Interviewer: The target is a bacterial HTH lysR-type domain-containing protein: MELRVLRYFQAVVAELNISRAAERLHVSQPTISRQLKDLEDELGVTLFERNGRHISLTSSGEYFATQANQIIALADKTLANINTAKEISGTIELGSAEMRSFFDDCSVD

The starting nanobody, numbered sequentially along its chain, is: QVQLVESGGGLVQAGDSLRVSCAGSGFDFGISTMGWFRQAPGKEREFVASIFSFGLTNYADSVRGRFTISRDNAESMMYLQMNSLKPEDTAVYYCAAHDPERGFSLEPESYAYWGQGTQVTVSS

Co-folded model of the target and the binder:
């Protein structure tokens, strides 16, 4: 599982439309579709369902969307901190409040 | 029990801005996906915007670039900032909370709880 595919997944969640996600990411629609199918195969679950022209998230897809957001946020925070790490002077507080509220209520622990 | 209460509707002129609000209680707002829908007379209820608990948003094409959905989890509030309003935006606007037991979609059927609605009227 690669960060690139998690970002593809997140773009599709934000658009619920493969064509719009492909435009946002500057990749082809077949590329996104293949990457998402490979992700579903790797996870052993279906993340999206197609209802006519519309895409929806399955229950597994919603769970994965929440987890993927946390993974991506941590990756972005790490890159930001490394890029400014030569002279770090601030407190690290990214994502803690919202993520803690979610975990406290979701009982994923 | 779940309650969703909209406010901020009213009569405005085309080109104006308006902000509607939704107060949520009786459920864990901070982990809930929330949405705005609207219904014009004689039309079906249609999707406007949604926001996941972690901030990711979806918009209907008809409002993209003009409307902004946001949330304040600490206050259990959701907002819809509506800019550059058009007469075709005239509708009752509904706050809705997604049912996590259903798959998420932009359709009303993925939402379990609904507010009473607030009227937004845009005159030319």
């Amino acid at each position: 599982m690669e960060l690139r595919v998690l970002r593809y997944f997140q773009a599709v969640v934000a658009e619920l439309n493969i064509s719009r996600a492909a435009e946002r990411l500057h990749v082809s629609q077949p590329t996104i579709s293949r990457q998402l199918k490979d992700l579903e195969d790797e996870l052993g679950v279906t993340l999206f369902e197609r209802n006519g022209r519309h895409i929806s998230l399955t229950s597994s897809g919603e769970y994965f969307a929440t987890q993927a957001n946390q993974i991506i946020a941590l990756a972005d925070k790490t890159l930001a901190n490394i890029n400014t790490a030569k002279e770090i002077s601030g407190t690290i507080e990214l994502g803690s409040a919202e993520m803690r509220s979610f975990f406290d209520d979701c009982s994923v622990d | 029990q779940v309650q969703l209460v909209e406010s901020g509707g009213g009569l405005v002129q085309a080109g104006d801005s308006l902000r509607v609000s939704c107060a949520g209680s009786g459920f864990d707002f901070g982990i809930s996906t929330m949405g705005w829908f609207r219904q014009a007379p004689g039309k079906e209820r249609e999707f406007v915007a949604s926001i996941f608990s972690f901030g990711l948003t979806n918009y209907a094409d008809s409002v993209r670039g003009r409307f902004t959905i946001s949330r304040d989890n600490a206050e259990s509030m959701m907002y819809l900032q509506m800019n550059s309003l058009k007469p075709e935006d005239t509708a009752v606007y509904y706050c809705a909370a997604h049912d996590p037991e259903r798959g998420f979609s932009l359709e009303p059927e993925s939402y379990a709880y609904w507010g009473q609605g607030t009227q937004v009227t845009v005159s030319s």

Designer: All structures and binding effects here are computed, not measured, and may be mistaken.

Interviewer: The first round is T57S, in the binder's CDR2, where threonine only grazes the target's A14. What happens?

Designer: The ranking is essentially unchanged, so the starting design stays as the baseline. Serine grazes A14 too, while the binder's S105 loses its packing on the target's S56. The missing methyl group seems to matter little.

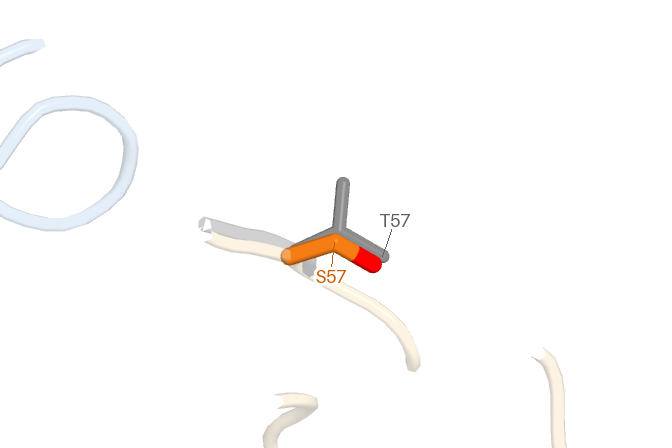
T57S, with no target residue near enough to draw; close-ups show old side chains in gray, new ones in orange and target residues in blue. These views use one predicted model apiece and draw its polar contacts as dashes; the description keeps to bonds found in a majority of the models.

Interviewer: What about R102H/L106W/E107G in CDR3? R102 has no stable contact, L106 packs against the target's L16, and E107 brushes its H54.

Designer: It ranks far worse, with no reliable binding pose. Tryptophan may be too bulky beside L16, or glycine may loosen the loop, but the three mutations can't be separated.

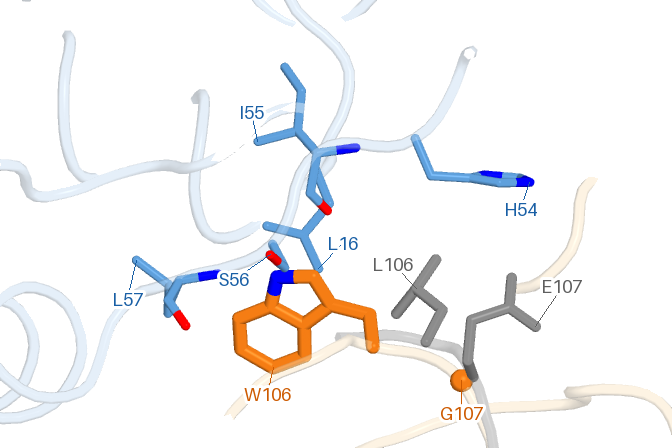
L106W and E107G overlaid on the earlier pose, near target L16 and H54 to L57.

Interviewer: In CDR2, F54 rests on the target's A65, T66 and N69, and L56 on its Q10, V13 and A14. How does F54H/L56N fare?

Designer: It comes out behind in the prediction, and its placement is uncertain. Both replacements are more polar, which probably suits these helical surfaces poorly, with their exposed methyl groups.

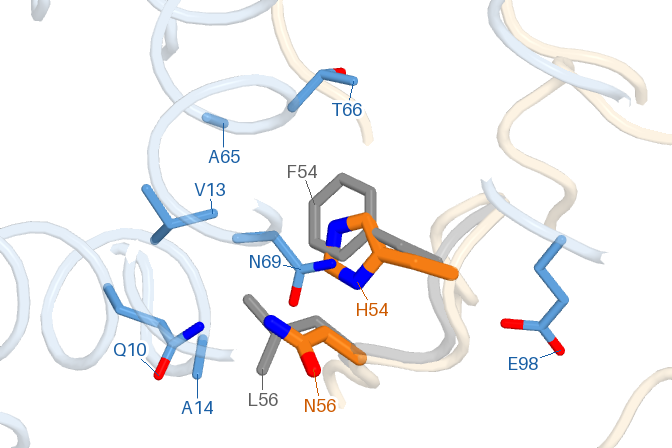
F54H/L56N overlaid on the earlier pose, with target Q10, V13, A14, A65, T66 and N69.

Interviewer: Next is I31T/T57S/N58I. I31, in CDR1, makes no lasting contact and T57 skims the target's A14. N58, in CDR2, packs on A14 and hydrogen-bonds to the backbone of V13 and A14.

Designer: The modelled interface improves, and this becomes the baseline. I58 gives up the hydrogen bonds but packs on both A14 and L16, while T31 and S57 remain peripheral. Added nonpolar contact is a plausible cause, though N58I is never seen alone.

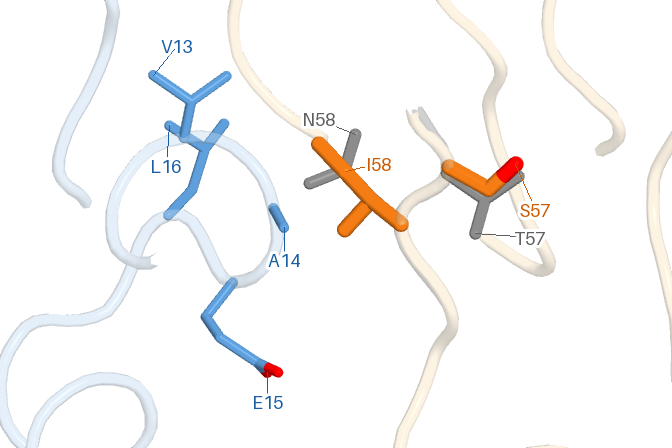
N58I and T57S beside target V13, A14, E15 and L16.

Interviewer: And H98E/F104V, in CDR3? H98 packs against and hydrogen-bonds to the target's E62. F104 packs on L16, L57 and E62, its backbone hydrogen-bonding to the last two.

Designer: Predicted affinity falls sharply, and no dependable pose emerges. A glutamate could repel E62, and valine may fill too little of the space phenylalanine leaves.

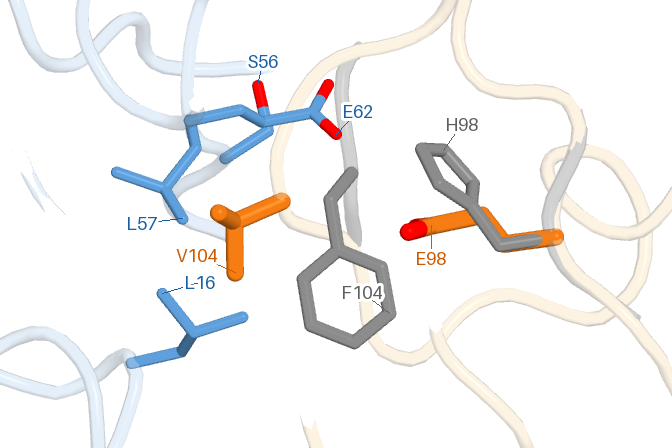
H98E/F104V overlaid on the earlier pose, with target L16, S56, L57 and E62.

Interviewer: What does E107D do, given that the glutamate only just reaches the target's H54?

Designer: The prediction hardly moves, and the baseline stands. The shorter aspartate keeps the charge but has no steady partner, suggesting that this contact contributes little.

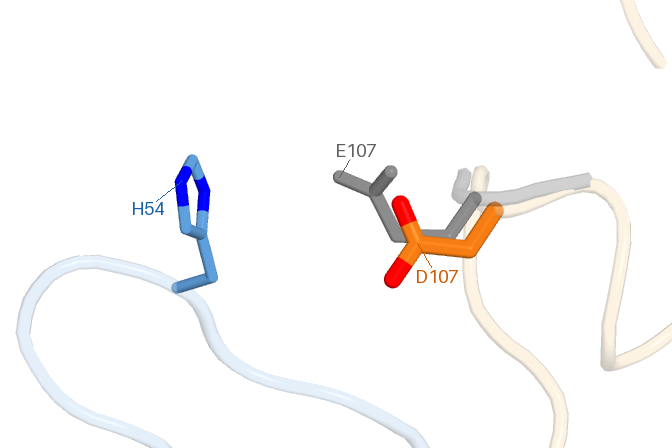
E107D near target H54.

Interviewer: Now F104N, replacing the ring that sits against the target's L16, L57 and E62?

Designer: This is predicted to bind much more weakly, without a trustworthy pose. A small polar amide is probably a poor partner for two leucines.

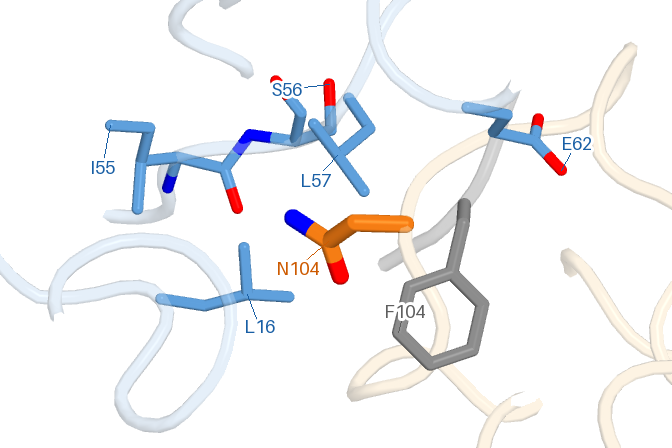
F104N overlaid on the earlier pose, with target L16, I55, S56, L57 and E62.

Interviewer: And F104I, at that same site among the two leucines and E62?

Designer: It ranks better and is the new baseline. I104 keeps the backbone hydrogen bond with the target's L57 and packs on L57 and E62. The L16 contact and the bond to E62 go, as do the binder's H98 contacts with E62, so the contacts don't explain the gain. The site seems to need a sizeable nonpolar side chain, but not a ring.

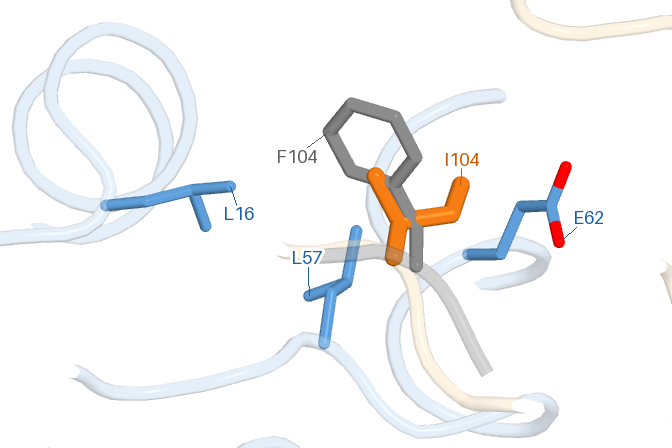
F104I with target L16, L57 and E62.

Interviewer: Then comes F54V/L56F/E107S. F54 covers the target's A65, T66 and N69, L56 covers Q10, V13 and A14, and E107 now hydrogen-bonds to the target's H54.

Designer: The modelled interface deteriorates badly, leaving no convincing pose. Both CDR2 positions stay hydrophobic, so size and shape may matter as well, although losing the glutamate could contribute.

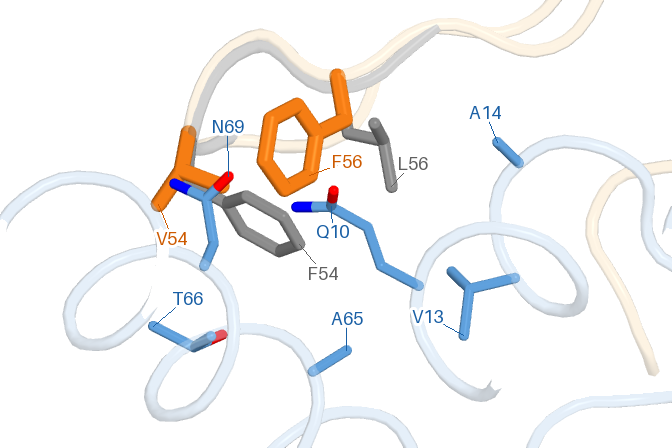
F54V and L56F overlaid on the earlier pose, with target Q10, V13, A14, A65, T66 and N69.

Interviewer: How about S105K/L106I? S105 lies against the target's S56, and L106 against its L16.

Designer: That comes out far behind in the prediction, with the binder's position unresolved. Lysine may not fit so close to the target's strand, or isoleucine's branching may disturb the loop.

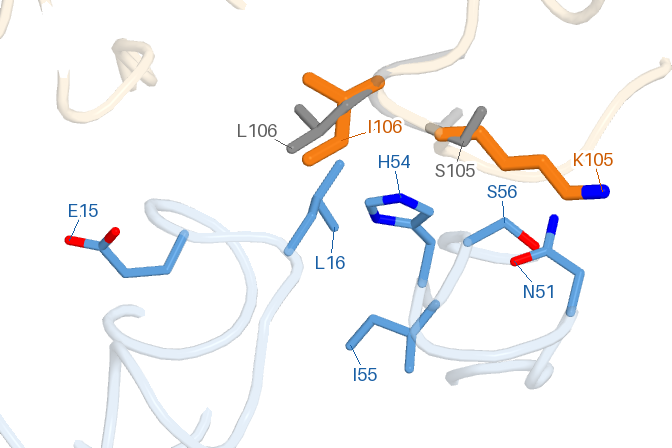
S105K/L106I overlaid on the earlier pose, with target E15, L16, N51 and H54 to S56.

Interviewer: In T33A/L56I/E109D, CDR1's T33 brushes the target's E62, L56 packs on its Q10, V13 and A14, and CDR3's E109 has no regular partner. The result?

Designer: It ranks much worse. I56 keeps Q10 and A14 but loses V13, while A33 and D109 make no steady contact. The binder's F54 gains packing on V13 and a backbone hydrogen bond to N69, but its I104 comes off the target's L57. Poorer packing may be responsible, though no single mutation can be blamed.

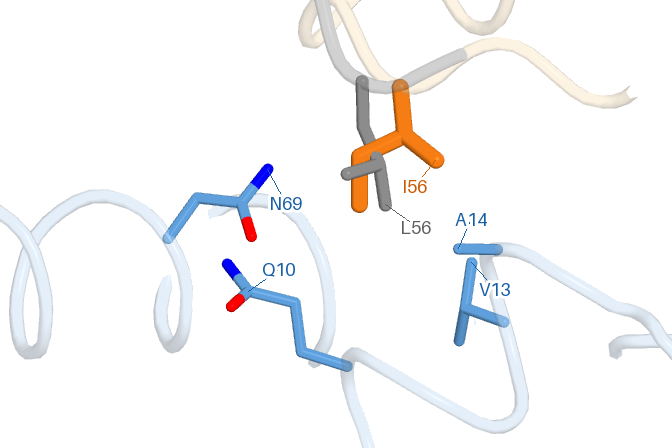
L56I with target Q10, V13, A14 and N69.

Interviewer: What of S57L/S105T? The binder's S57 skims the target's A14, and S105 sits on the target's S56.

Designer: Predicted affinity falls steeply, and the pose is unreliable. This is the second setback involving a larger residue at 105, hinting at little room there, but both came with another mutation.

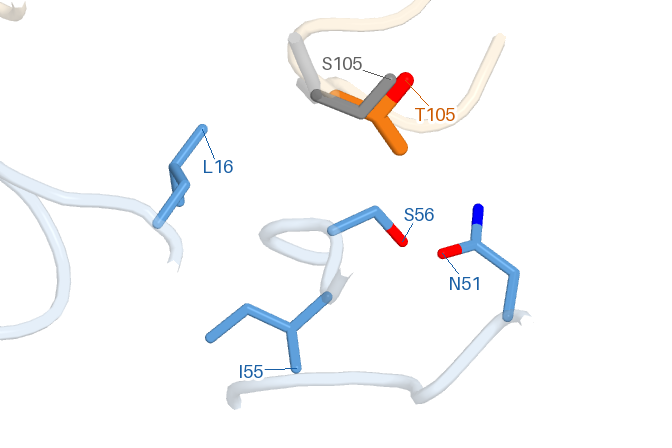
S105T overlaid on the earlier pose, with target L16, N51, I55 and S56.

Interviewer: F52L/L56K changes two CDR2 residues: F52 packs on the target's V13 and L57, and L56 on its Q10, V13 and A14.

Designer: The variant is predicted to bind far more weakly. L52 only grazes V13, and K56 only grazes N69. A smaller side chain and a charged one apparently leave the nonpolar patch around V13 poorly covered.

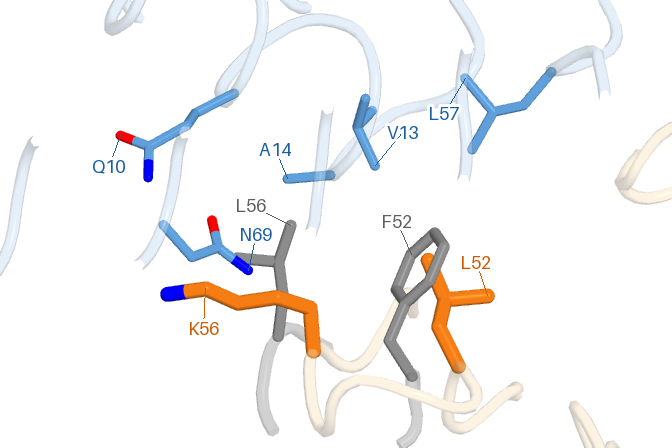
F52L/L56K with target Q10, V13, A14, L57 and N69.

Interviewer: And G103H/L106K, in CDR3? G103 makes glancing contact with the target's S56 and L57, and L106 packs on its L16.

Designer: It comes out ahead in the prediction and becomes the baseline. H103 packs on the target's E49, S56, L57 and T58 and hydrogen-bonds to S56. K106 still lies against L16 and adds a hydrogen bond to the E15 backbone, though the binder's I58 loses a contact with E15. Histidine seems to fill empty space, while lysine offers a nonpolar stem and a polar tip; either or both could help.

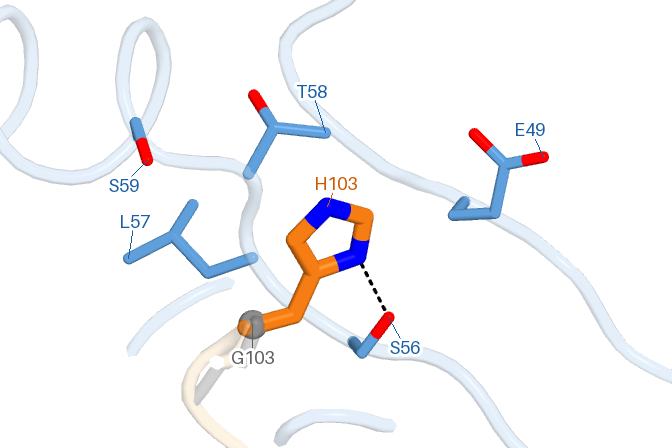
G103H with target E49, S56, L57, T58 and S59.

Interviewer: What about Y59R, where the CDR2 tyrosine hardly reaches the target's A14?

Designer: It ranks about level, so the baseline is kept. Arginine reaches A14 just as faintly, and its charge apparently finds little to do.

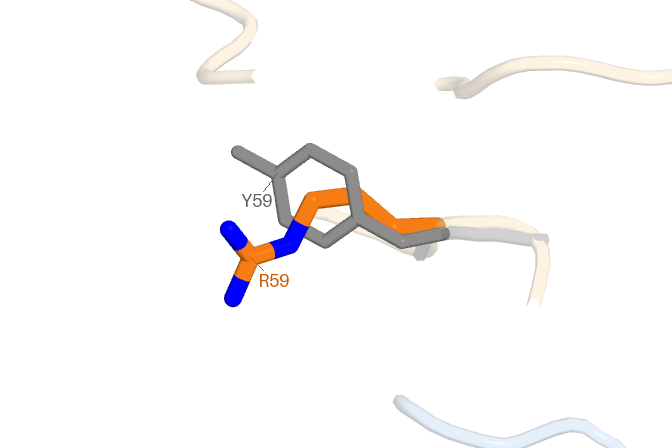
Y59R, with no target residue near enough to draw.

Interviewer: T33V/Y59W alters two residues that only brush the target, T33 at E62 and Y59 at A14. How does it do?

Designer: The modelled interface deteriorates greatly, and the binder adopts a different pose. W59 packs on the target's R24, and V33 grazes its N69. The old contacts are too faint to explain the move.

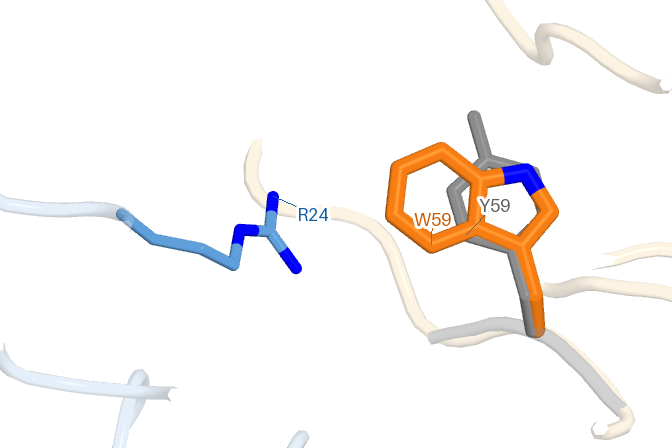
Y59W near target R24, with the old binder overlaid on the new pose.

Interviewer: And F52Y/S57Y? F52 rests on the target's V13 and L57, while the binder's S57 skims A14.

Designer: It ranks far worse, and the pose shifts. Y52 keeps that packing and hydrogen-bonds to the V13 backbone, while Y57 still only skims A14. The binder's I58 regains E15, but its L56 loses A14 and its H103 loses the target's S56. Accommodating the hydroxyl or the extra ring may displace useful contacts.

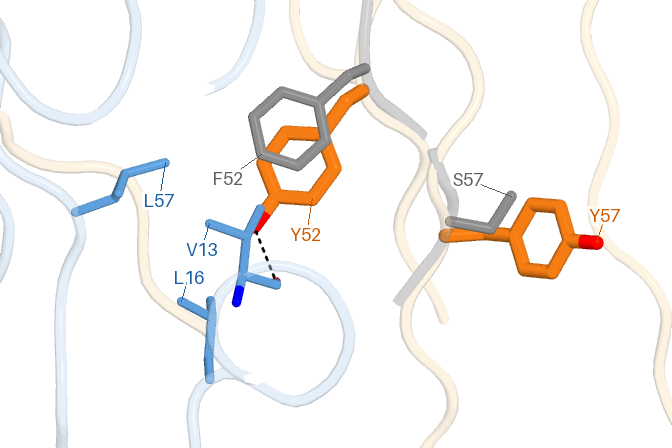
F52Y/S57Y with target V13, L16 and L57.

Interviewer: What happens with I58Q/H103R? I58 packs on the target's A14 and L16, and H103 on E49, S56, L57 and T58, with a hydrogen bond to S56.

Designer: Predicted affinity falls a long way, and no credible pose remains. Glutamine may weaken the nonpolar packing, and arginine may not reproduce the ring's fit, despite the acidic E49 nearby.

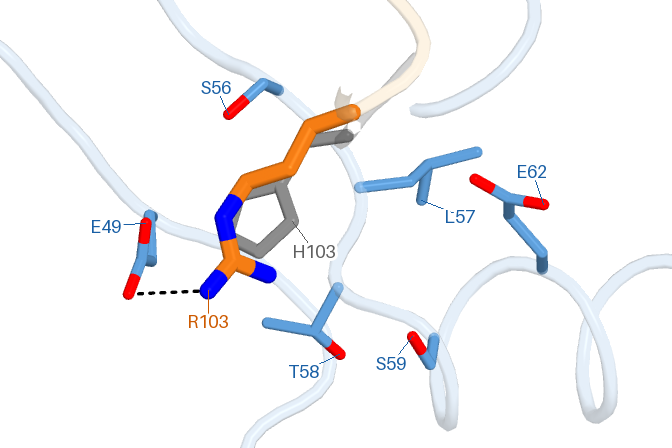
H103R overlaid on the earlier pose, with target E49, S56 to S59 and E62.

Interviewer: Which design is best overall?

Designer: The one carrying I31T/T57S/N58I/G103H/F104I/L106K, which ranks far better than the start and has a confidently predicted interface: QVQLVESGGGLVQAGDSLRVSCAGSGFDFGTSTMGWFRQAPGKEREFVASIFSFGLSIYADSVRGRFTISRDNAESMMYLQMNSLKPEDTAVYYCAAHDPERHISKEPESYAYWGQGTQVTVSS

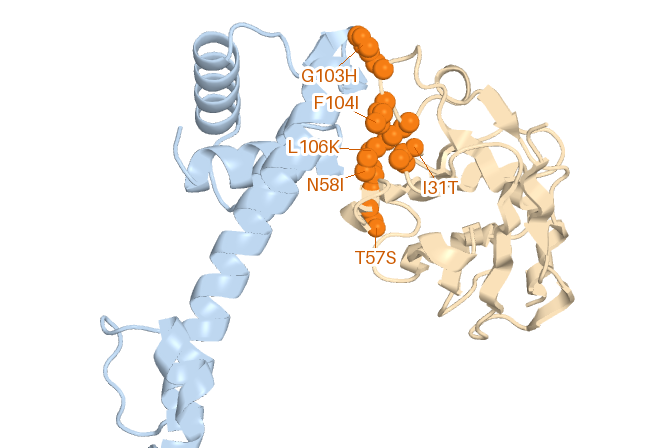
The final complex, with the target pale blue, the binder pale orange and the mutated side chains as orange spheres.

Interviewer: So what does this target want from a binder?

Designer: The predictions favor closely fitted hydrophobic side chains in CDR2: F52 on the target's V13 and L57, F54 on A65, T66 and N69, L56 on Q10, V13 and A14, and I58 on A14 and L16.

In CDR3, they favor a ring that can hydrogen-bond at 103, isoleucine at 104 with its backbone bonded to the target's L57, a small serine at 105, and lysine at 106 reaching past L16 to the E15 backbone. The framework's D61 and R64 form salt bridges with the target's R20 and E15, though neither was varied.

The predictions argue against a small polar residue at 104 and, less directly because those mutations came in groups, against polar or reshaped side chains at the CDR2 anchors, extra bulk at 57 or 105, and an acid facing the target's E62.